Antibody Fv design against UPF0235 protein G4O13_00445

The target was UPF0235 protein G4O13_00445 from Chloroflexota, or possibly one domain of it.

Target (residues unprefixed): MSQKKATIQVHVQPGARSNELSWLEDGILRVKVTAPPRKGRANQALVALMAEVLGVPKSAVQIIRGTTGRRKLLAIQGLDSGELKKRLSVVEAGK

Starting Fv (heavy chain H:, light chain L:, each numbered sequentially): VH: QVQLKQSGPGLVQPSQSLSITCTVSGFSPTSHVDHWVRQSPGKGLEWLGVIFSSGLTSYNTPFTSRLSINKDNSKSQVFFKMNSLQSNDTAIYYCARQDSDSIGVFEYWGQGTLVTVSA VL: DILLTQSPVILSVSPGERVSFSCRASQSIDNDLHWYQQRTNGSPRLLIKYASTLESGIPSRFSGSGSGTDFTLSINSVESEDIADYYCQQSDGGPLTFGAGTKLELK

The predicted pose of the binder on its target:
Amino acid sequence: MSQKKATIQVHVQPGARSNELSWLEDGILRVKVTAPPRKGRANQALVALMAEVLGVPKSAVQIIRGTTGRRKLLAIQGLDSGELKKRLSVVEAGK
Amino acid sequence: QVQLKQSGPGLVQPSQSLSITCTVSGFSPTSHVDHWVRQSPGKGLEWLGVIFSSGLTSYNTPFTSRLSINKDNSKSQVFFKMNSLQSNDTAIYYCARQDSDSIGVFEYWGQGTLVTVSA
Amino acid sequence: DILLTQSPVILSVSPGERVSFSCRASQSIDNDLHWYQQRTNGSPRLLIKYASTLESGIPSRFSGSGSGTDFTLSINSVESEDIADYYCQQSDGGPLTFGAGTKLELK
Repeated sequence: MSQKKATIQVHVQPGARSNELSWLEDGILRVKVTAPPRKGRANQALVALMAEVLGVPKSAVQIIRGTTGRRKLLAIQGLDSGELKKRLSVVEAGK
Repeated sequence: QVQLKQSGPGLVQPSQSLSITCTVSGFSPTSHVDHWVRQSPGKGLEWLGVIFSSGLTSYNTPFTSRLSINKDNSKSQVFFKMNSLQSNDTAIYYCARQDSDSIGVFEYWGQGTLVTVSA
Repeated sequence: DILLTQSPVILSVSPGERVSFSCRASQSIDNDLHWYQQRTNGSPRLLIKYASTLESGIPSRFSGSGSGTDFTLSINSVESEDIADYYCQQSDGGPLTFGAGTKLELK
């Protein structure tokens, strides 16, 4: 029985020119999405991008806090916190 | 029967740019993740970077200033460009498609493009 | 960066013998270790993922074991088509890294 889950705090920037991920100083992951900030489109794009990057189904990615704000807490089913960090390390933006 | 076919020049002058196109065929259009890896006598197999179906990219740190990966999903093509080549960039360059269930596992590889940078 | 050290550099065996390839990581990488075969003039070919999971289409004479820092690829009865270089690769953290390879030769 898989009960692994992890959480991550993100800051979403909708309407960006390109999709991007970067770490902010306080351990928050900044997520730029090209989708506009309306009708839940930015949230859908956030979920899709995180699922792709983490290699999990979209259904495994849930916004558990901050649905209407730019700062959000995500829950990721199927990964523990160590696995989450490992998978994100492949996609870290170069400096 | 997935195939990755690579193009691009074989001989490059110092300071010039390298461009390789990787064309993917043999399966239905879906979200895919593609990596670039080179193989040289001096450093062996070396991961260069990745592009996701969304266009998101990540580059290995030594290459961030001179590597650009782009894609055209409608043509199933991935484009690799690296600037400012020097003699130690002589290598075989591969595109590789990530395993559908596994981040960082290379299920399919292109045939490789030998790039020689003249001294 | 996570360093992968493969040993030995060259393995020389007779057909039908069992052979083992070693890969050691500079830090624990759990089971995030994968094995590739590269024949002369060929591209790398995925054999085993996650230390021990045999990729579809790979002959059952290949197997993998290990976790943490010490990993082994084995061929239980070497065939002539197995002449190749063998590489380990880790996906535990970026940048993704490869070992320097082990060359398998017959006789």

However plausible, all structures and binding effects here were computed, not measured.

Trial 1. H:Ser31Gly removed a CDR-H1 side chain that only grazed Glu52. The predicted outcome for binding was no change, and the starting Fv remained the working design. Glycine made no lasting target contact, so the serine had probably contributed little.

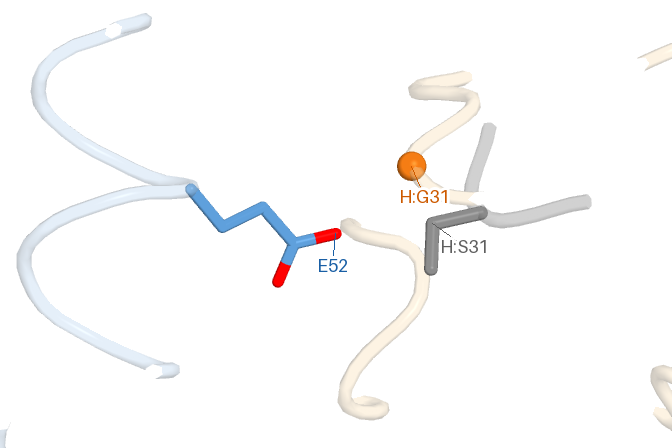
H:Ser31Gly near Glu52, with the old side chain gray, the new one orange and target residues blue. These views use one predicted model apiece and draw its polar contacts as dashes; only those that persist from model to model count as bonds in the text.

Trial 2. H:Ser58Tyr enlarged a CDR-H2 residue that lay against Val91. Binding-wise, the variant was predicted to be impaired, and it was dropped. Tyrosine hydrogen-bonded to the Leu21 backbone and touched Leu21, Val90 and Val91, but H:Phe52 lost Val91, H:Ile103 lost Val90 and H:Thr64 lost target Gly94. The ring apparently made its contacts at its neighbours' expense.

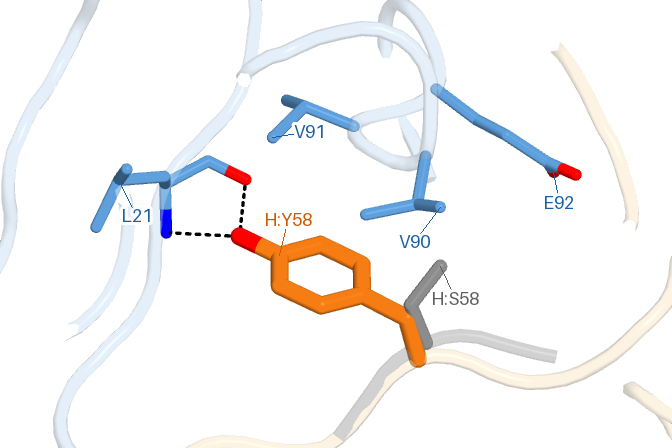
H:Ser58Tyr with Leu21, Val90, Val91 and Glu92.

Trial 3. H:Phe52Trp exchanged the CDR-H2 ring resting on Glu52, Val53 and Val91. The prediction was no change in binding, so phenylalanine stayed. Tryptophan met the same three residues, suggesting room for a larger ring but nothing extra to gain in this setting.

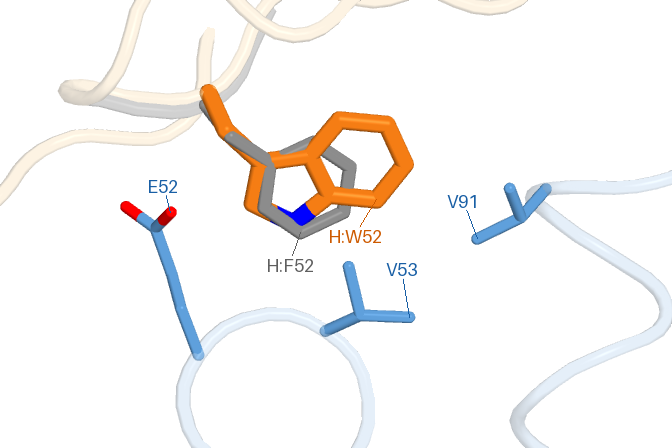
H:Phe52Trp with Glu52, Val53 and Val91.

Trial 4. L:Asp92Asn neutralized a CDR-L3 residue that leaned on Lys86 and formed a salt bridge with it. By the model's reckoning, the variant was a stronger binder, and it became the working design. Asparagine only brushed Lys86 and Ser89, so its contacts did not explain the gain. L:Asp30 and L:Asp32 also paired with Lys86, and removing a third carboxylate may have eased repulsion or the cost of shedding water.

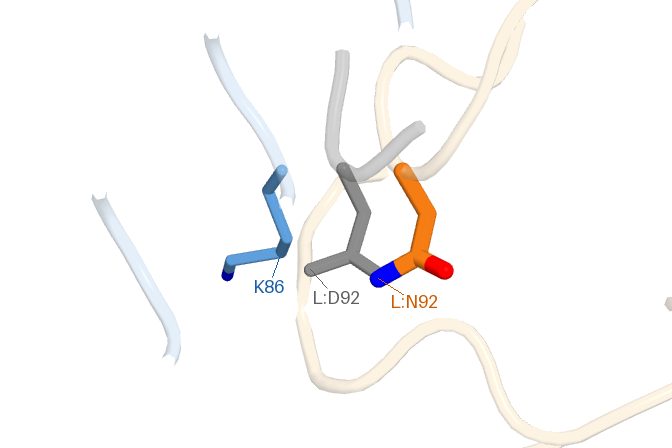
L:Asp92Asn beside Lys86.

Trial 5. H:Leu56Tyr/H:Ser58Asp altered two CDR-H2 residues. The leucine had nestled against Asn19, Glu20, Leu21 and Leu49, while the serine touched Val91 and hydrogen-bonded to the backbones of Val91 and target Gly94. Predicted binding placed the pair far below the working design, and it was discarded. The variant could not be positioned reliably on the target. Extra bulk in the leucine's site or a charge beside valine could have been responsible, but the two were not separated.

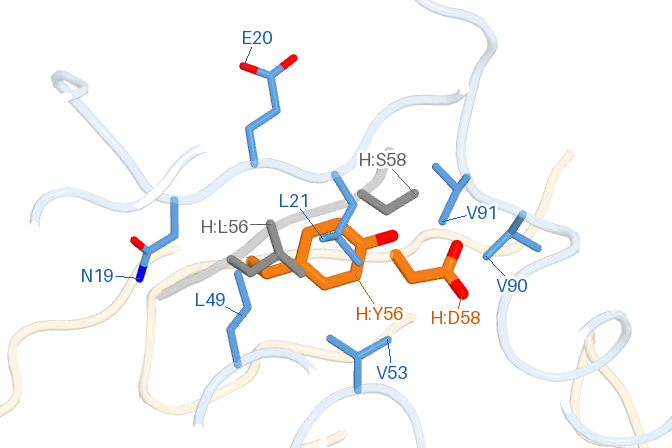
H:Leu56Tyr/H:Ser58Asp with Asn19, Glu20, Leu21, Leu49, Val53, Val90 and Val91.

Trial 6. L:Asp30Trp replaced a CDR-L1 salt-bridge partner of Lys86. The replacement was predicted to make the Fv bind worse and was not kept. Tryptophan found no steady target contact. Since trial 4 had given up a salt bridge without penalty, the likelier fault was a large hydrophobic ring at a polar site with nothing to rest on.

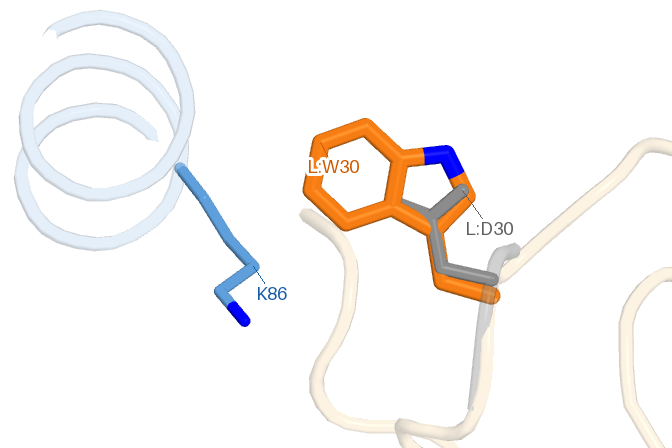
L:Asp30Trp near Lys86.

Trial 7. H:Phe52Asn/H:Ser54Pro changed the ring covering Glu52, Val53 and Val91, along with a CDR-H2 serine that hydrogen-bonded to Glu52 through its side chain and to Asn19 and Glu52 through its backbone. The predicted outcome was a steep decline, and the pair was rejected. No dependable binding arrangement emerged. Asparagine offers little hydrophobic surface, and proline has neither a hydroxyl nor a backbone NH, so either could have undone the loop's grip.

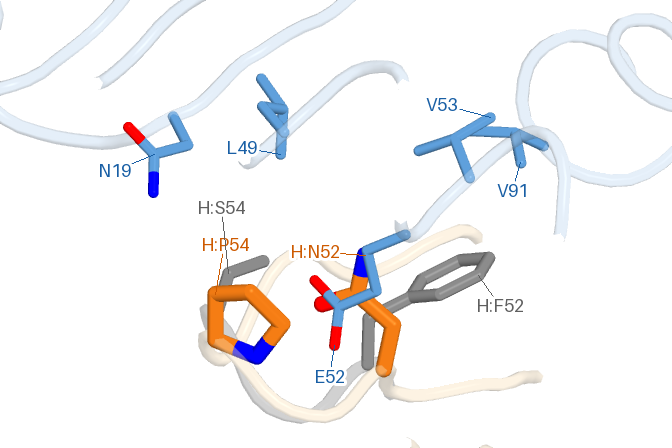
H:Phe52Asn/H:Ser54Pro laid onto the earlier design's pose, with Asn19, Leu49, Glu52, Val53 and Val91.

Trial 8. L:Asp32Asn took the charge from another CDR-L1 residue salt-bridged to Lys86. Modelled binding was unchanged, and the aspartate was retained. The new asparagine scarcely reached Lys86, but L:Asn92 now touched and hydrogen-bonded to the lysine, perhaps compensating.

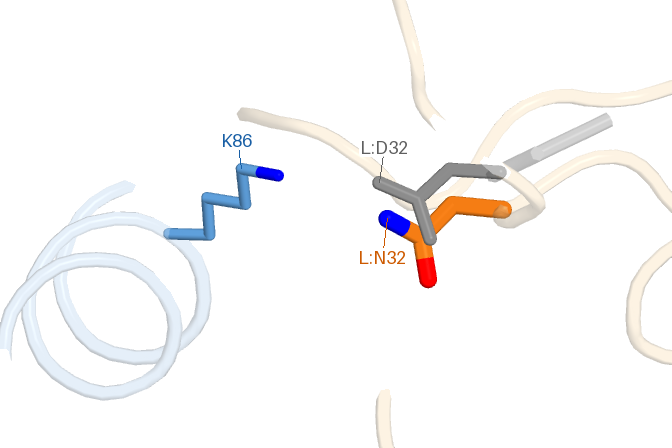
L:Asp32Asn beside Lys86.

Trial 9. H:Gly104Tyr/L:Gly93Asn added side chains in CDR-H3, where the glycine had no stable target contact, and in CDR-L3, where it skimmed Ser89. The prediction was a better binder, and both replacements entered the working design. Tyrosine lay against Arg87 and Val90 and hydrogen-bonded to the Arg87 backbone, while asparagine hydrogen-bonded to Ser89. Framework H:Trp47 gained Val90 and L:Asn92 settled against Lys86. H:Ile103 left Val90, and the L:Asp32 salt bridge and the H:Ser58 bond to Val91 lapsed. Filling empty space along this helix end probably helped, though the trial could not apportion the credit.

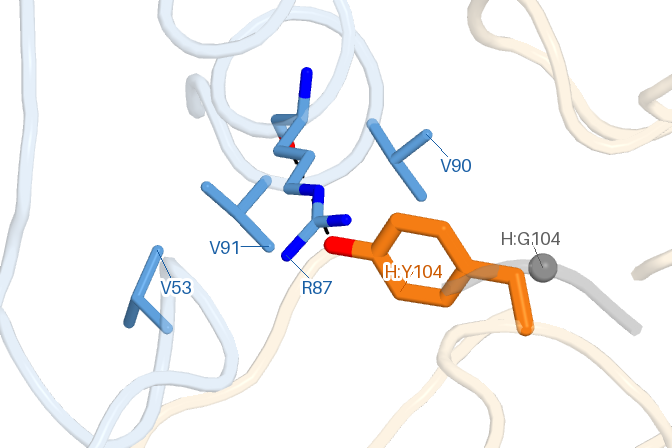
H:Gly104Tyr with Val53, Arg87, Val90 and Val91.

Trial 10. H:Ser53His/L:Gly94Phe replaced a CDR-H2 serine that bonded to Glu52 through both backbone and side chain, and a CDR-L3 glycine whose backbone bonded to Ser89. The model judged the variant as good a binder as the working design, which was left alone. Both backbone hydrogen bonds survived, the side-chain bond disappeared, and phenylalanine covered Ser89 and Val90. Among other shifts, H:Phe52 moved from Val91 to Val90, H:Trp47 lost Val90 and H:Leu56 lost Asn19. Gains and losses may have cancelled.

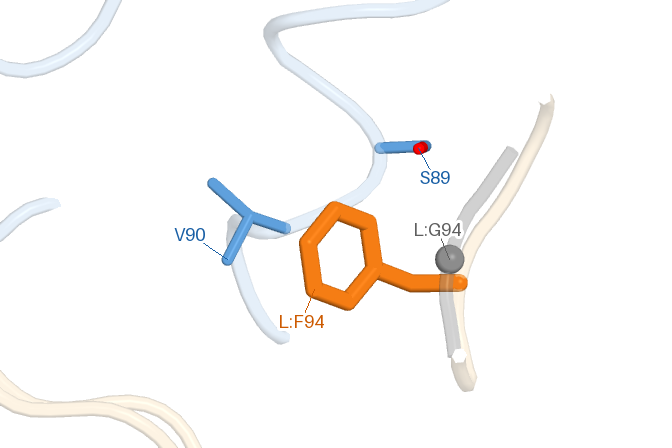
L:Gly94Phe with Ser89 and Val90.

Trial 11. H:Phe52Trp was tried in the updated background, where phenylalanine still touched Glu52, Val53 and Val91. Its computed binding placed it above the working design, and it was adopted. Tryptophan kept Glu52 and Val53 but traded Val91 for Val90, as did H:Ser58. The H:Tyr59 backbone bonded to Glu92 and the L:Asp32 salt bridge returned, while the H:Ser53 side-chain bond to Glu52 and the H:Ser54 bond to Asn19 were lost. The contrast with trial 3 suggested that the larger ring paid off only after the intervening replacements, perhaps by joining H:Tyr104 around Val90.

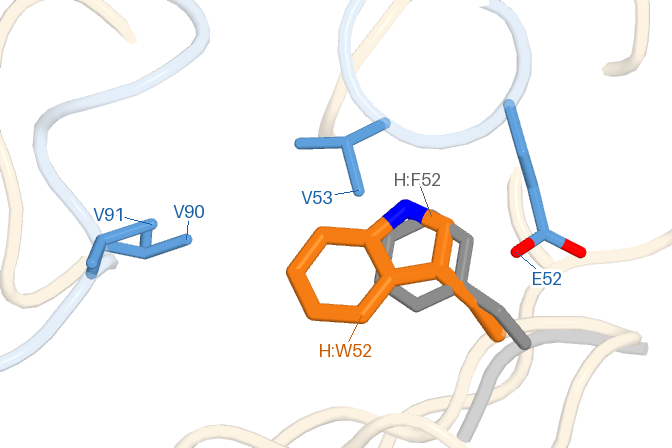
H:Phe52Trp with Glu52, Val53, Val90 and Val91.

Trial 12. H:Tyr104Gly removed the ring that lay on Arg87 and Val90 and bonded to the Arg87 backbone. The replacement was predicted to make the Fv bind far worse, so tyrosine stayed. Glycine held no contact, and H:Trp52, H:Ser58 and L:Leu96 all lost Val90. This single reversal implied that the side chain at H:104 supported the whole cluster around that valine.

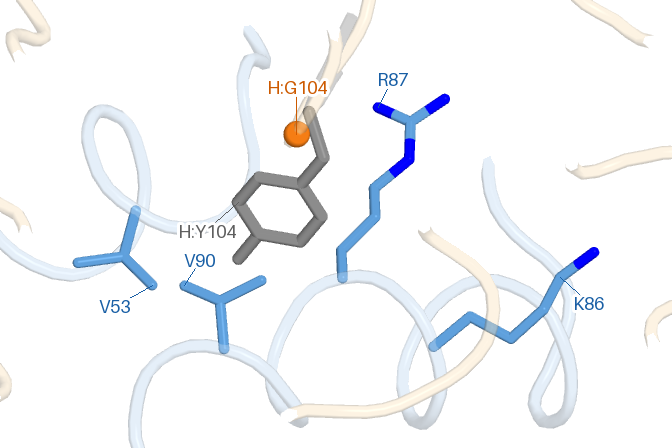
H:Tyr104Gly with Val53, Lys86, Arg87 and Val90.

Trial 13. H:Tyr59Asp changed a CDR-H2 residue whose backbone hydrogen-bonded to Glu92. The expected outcome for binding was no change, and it was not carried forward. Aspartate made only glancing contact with Glu92, but framework H:Thr64 gained a hydrogen bond to it, possibly offsetting the loss.

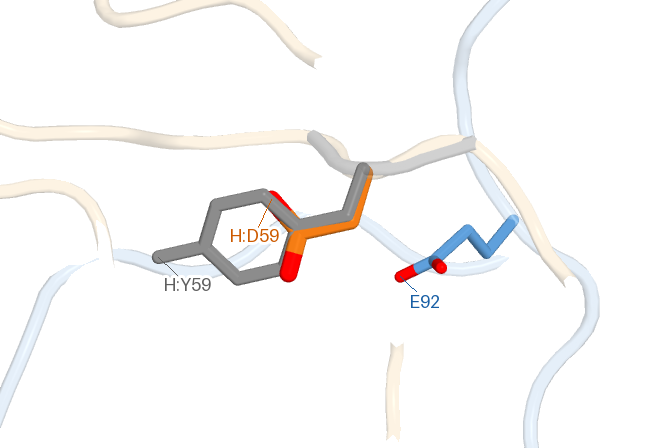
H:Tyr59Asp near Glu92.

Trial 14. H:Tyr59Thr put a small polar residue at the same Glu92-bonded position. Predicted binding was again unchanged, and tyrosine remained. Threonine preserved the backbone bond, and H:Thr64 also bonded to Glu92. The side chain at H:59 seemed to matter little.

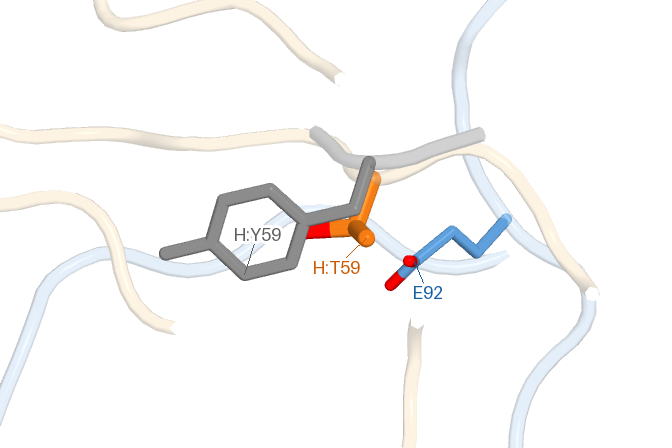
H:Tyr59Thr near Glu92.

Trial 15. L:Asp30Asn swapped the carboxylate paired with Lys86 for an amide of similar size. The model gave no change in binding, and the working design stood. Asparagine had no persistent target contact, so this salt bridge appeared dispensable. That pointed to tryptophan's bulk or hydrophobicity as the problem in trial 6, although the backgrounds differed.

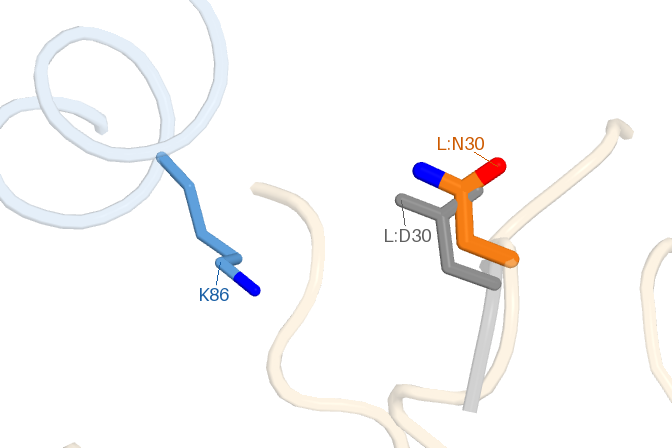
L:Asp30Asn near Lys86.

Trial 16. H:Tyr104Leu substituted an aliphatic side chain for the ring that contacted Val90 and Arg87 and bonded to the latter's backbone. By the model's reckoning, the variant matched the working design, which kept tyrosine. Leucine touched Val90 but not Arg87, and H:Ser58 lost Val90. Together with trial 12, this suggested that hydrophobic bulk against Val90 mattered more than the ring or its hydrogen bond.

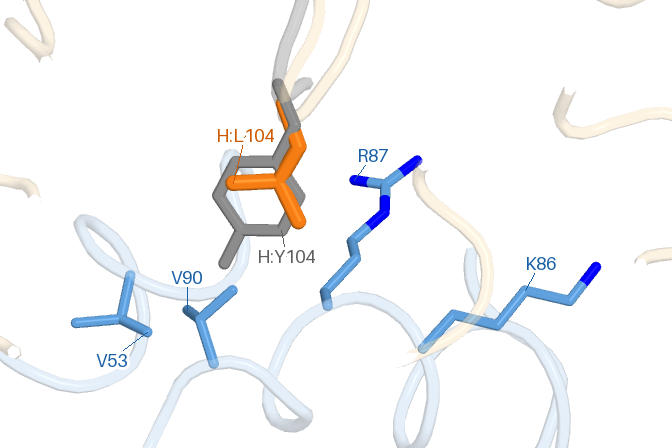
H:Tyr104Leu with Val53, Lys86, Arg87 and Val90.

The best design was that of trial 11, carrying H:Phe52Trp/H:Gly104Tyr/L:Asp92Asn/L:Gly93Asn. It was predicted to bind far better than the starting Fv, with a confidently modelled interface.

Final Fv: VH: QVQLKQSGPGLVQPSQSLSITCTVSGFSPTSHVDHWVRQSPGKGLEWLGVIWSSGLTSYNTPFTSRLSINKDNSKSQVFFKMNSLQSNDTAIYYCARQDSDSIYVFEYWGQGTLVTVSA VL: DILLTQSPVILSVSPGERVSFSCRASQSIDNDLHWYQQRTNGSPRLLIKYASTLESGIPSRFSGSGSGTDFTLSINSVESEDIADYYCQQSNNGPLTFGAGTKLELK

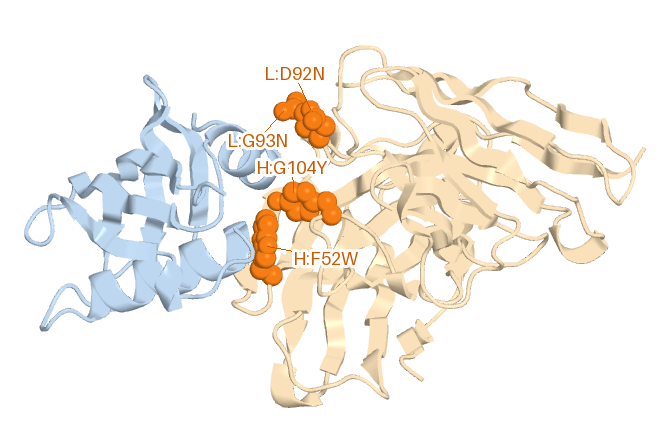
The final complex, with the target pale blue, the binder pale orange and side chains that differ from the start as orange spheres.

For this target, the predictions favored a hydrophobic enclosure around Val90, formed by H:Trp47, H:Trp52, H:Tyr104 and L:Leu96, with H:Ile103 on neighbouring Arg87. H:104 needed a substantial side chain, with tyrosine or leucine serving. H:52 suited an aromatic ring over Glu52 and Val53, preferably tryptophan once the other replacements were present. The favored CDR-H2 also kept H:Ser53 and H:Ser54 hydrogen-bonded to Glu52, H:Leu56 against Leu21 and Leu49, and a small serine at H:58.

Around Lys86 and Ser89, the predictions favored compact polar residues, with asparagine preferred to aspartate at L:92 and neither CDR-L1 salt bridge individually essential. H:31 and H:59 tolerated the replacements tried. The choices to avoid were glycine at H:104, tyrosine at H:58, tryptophan at L:30, and the pairs H:Leu56Tyr/H:Ser58Asp and H:Phe52Asn/H:Ser54Pro.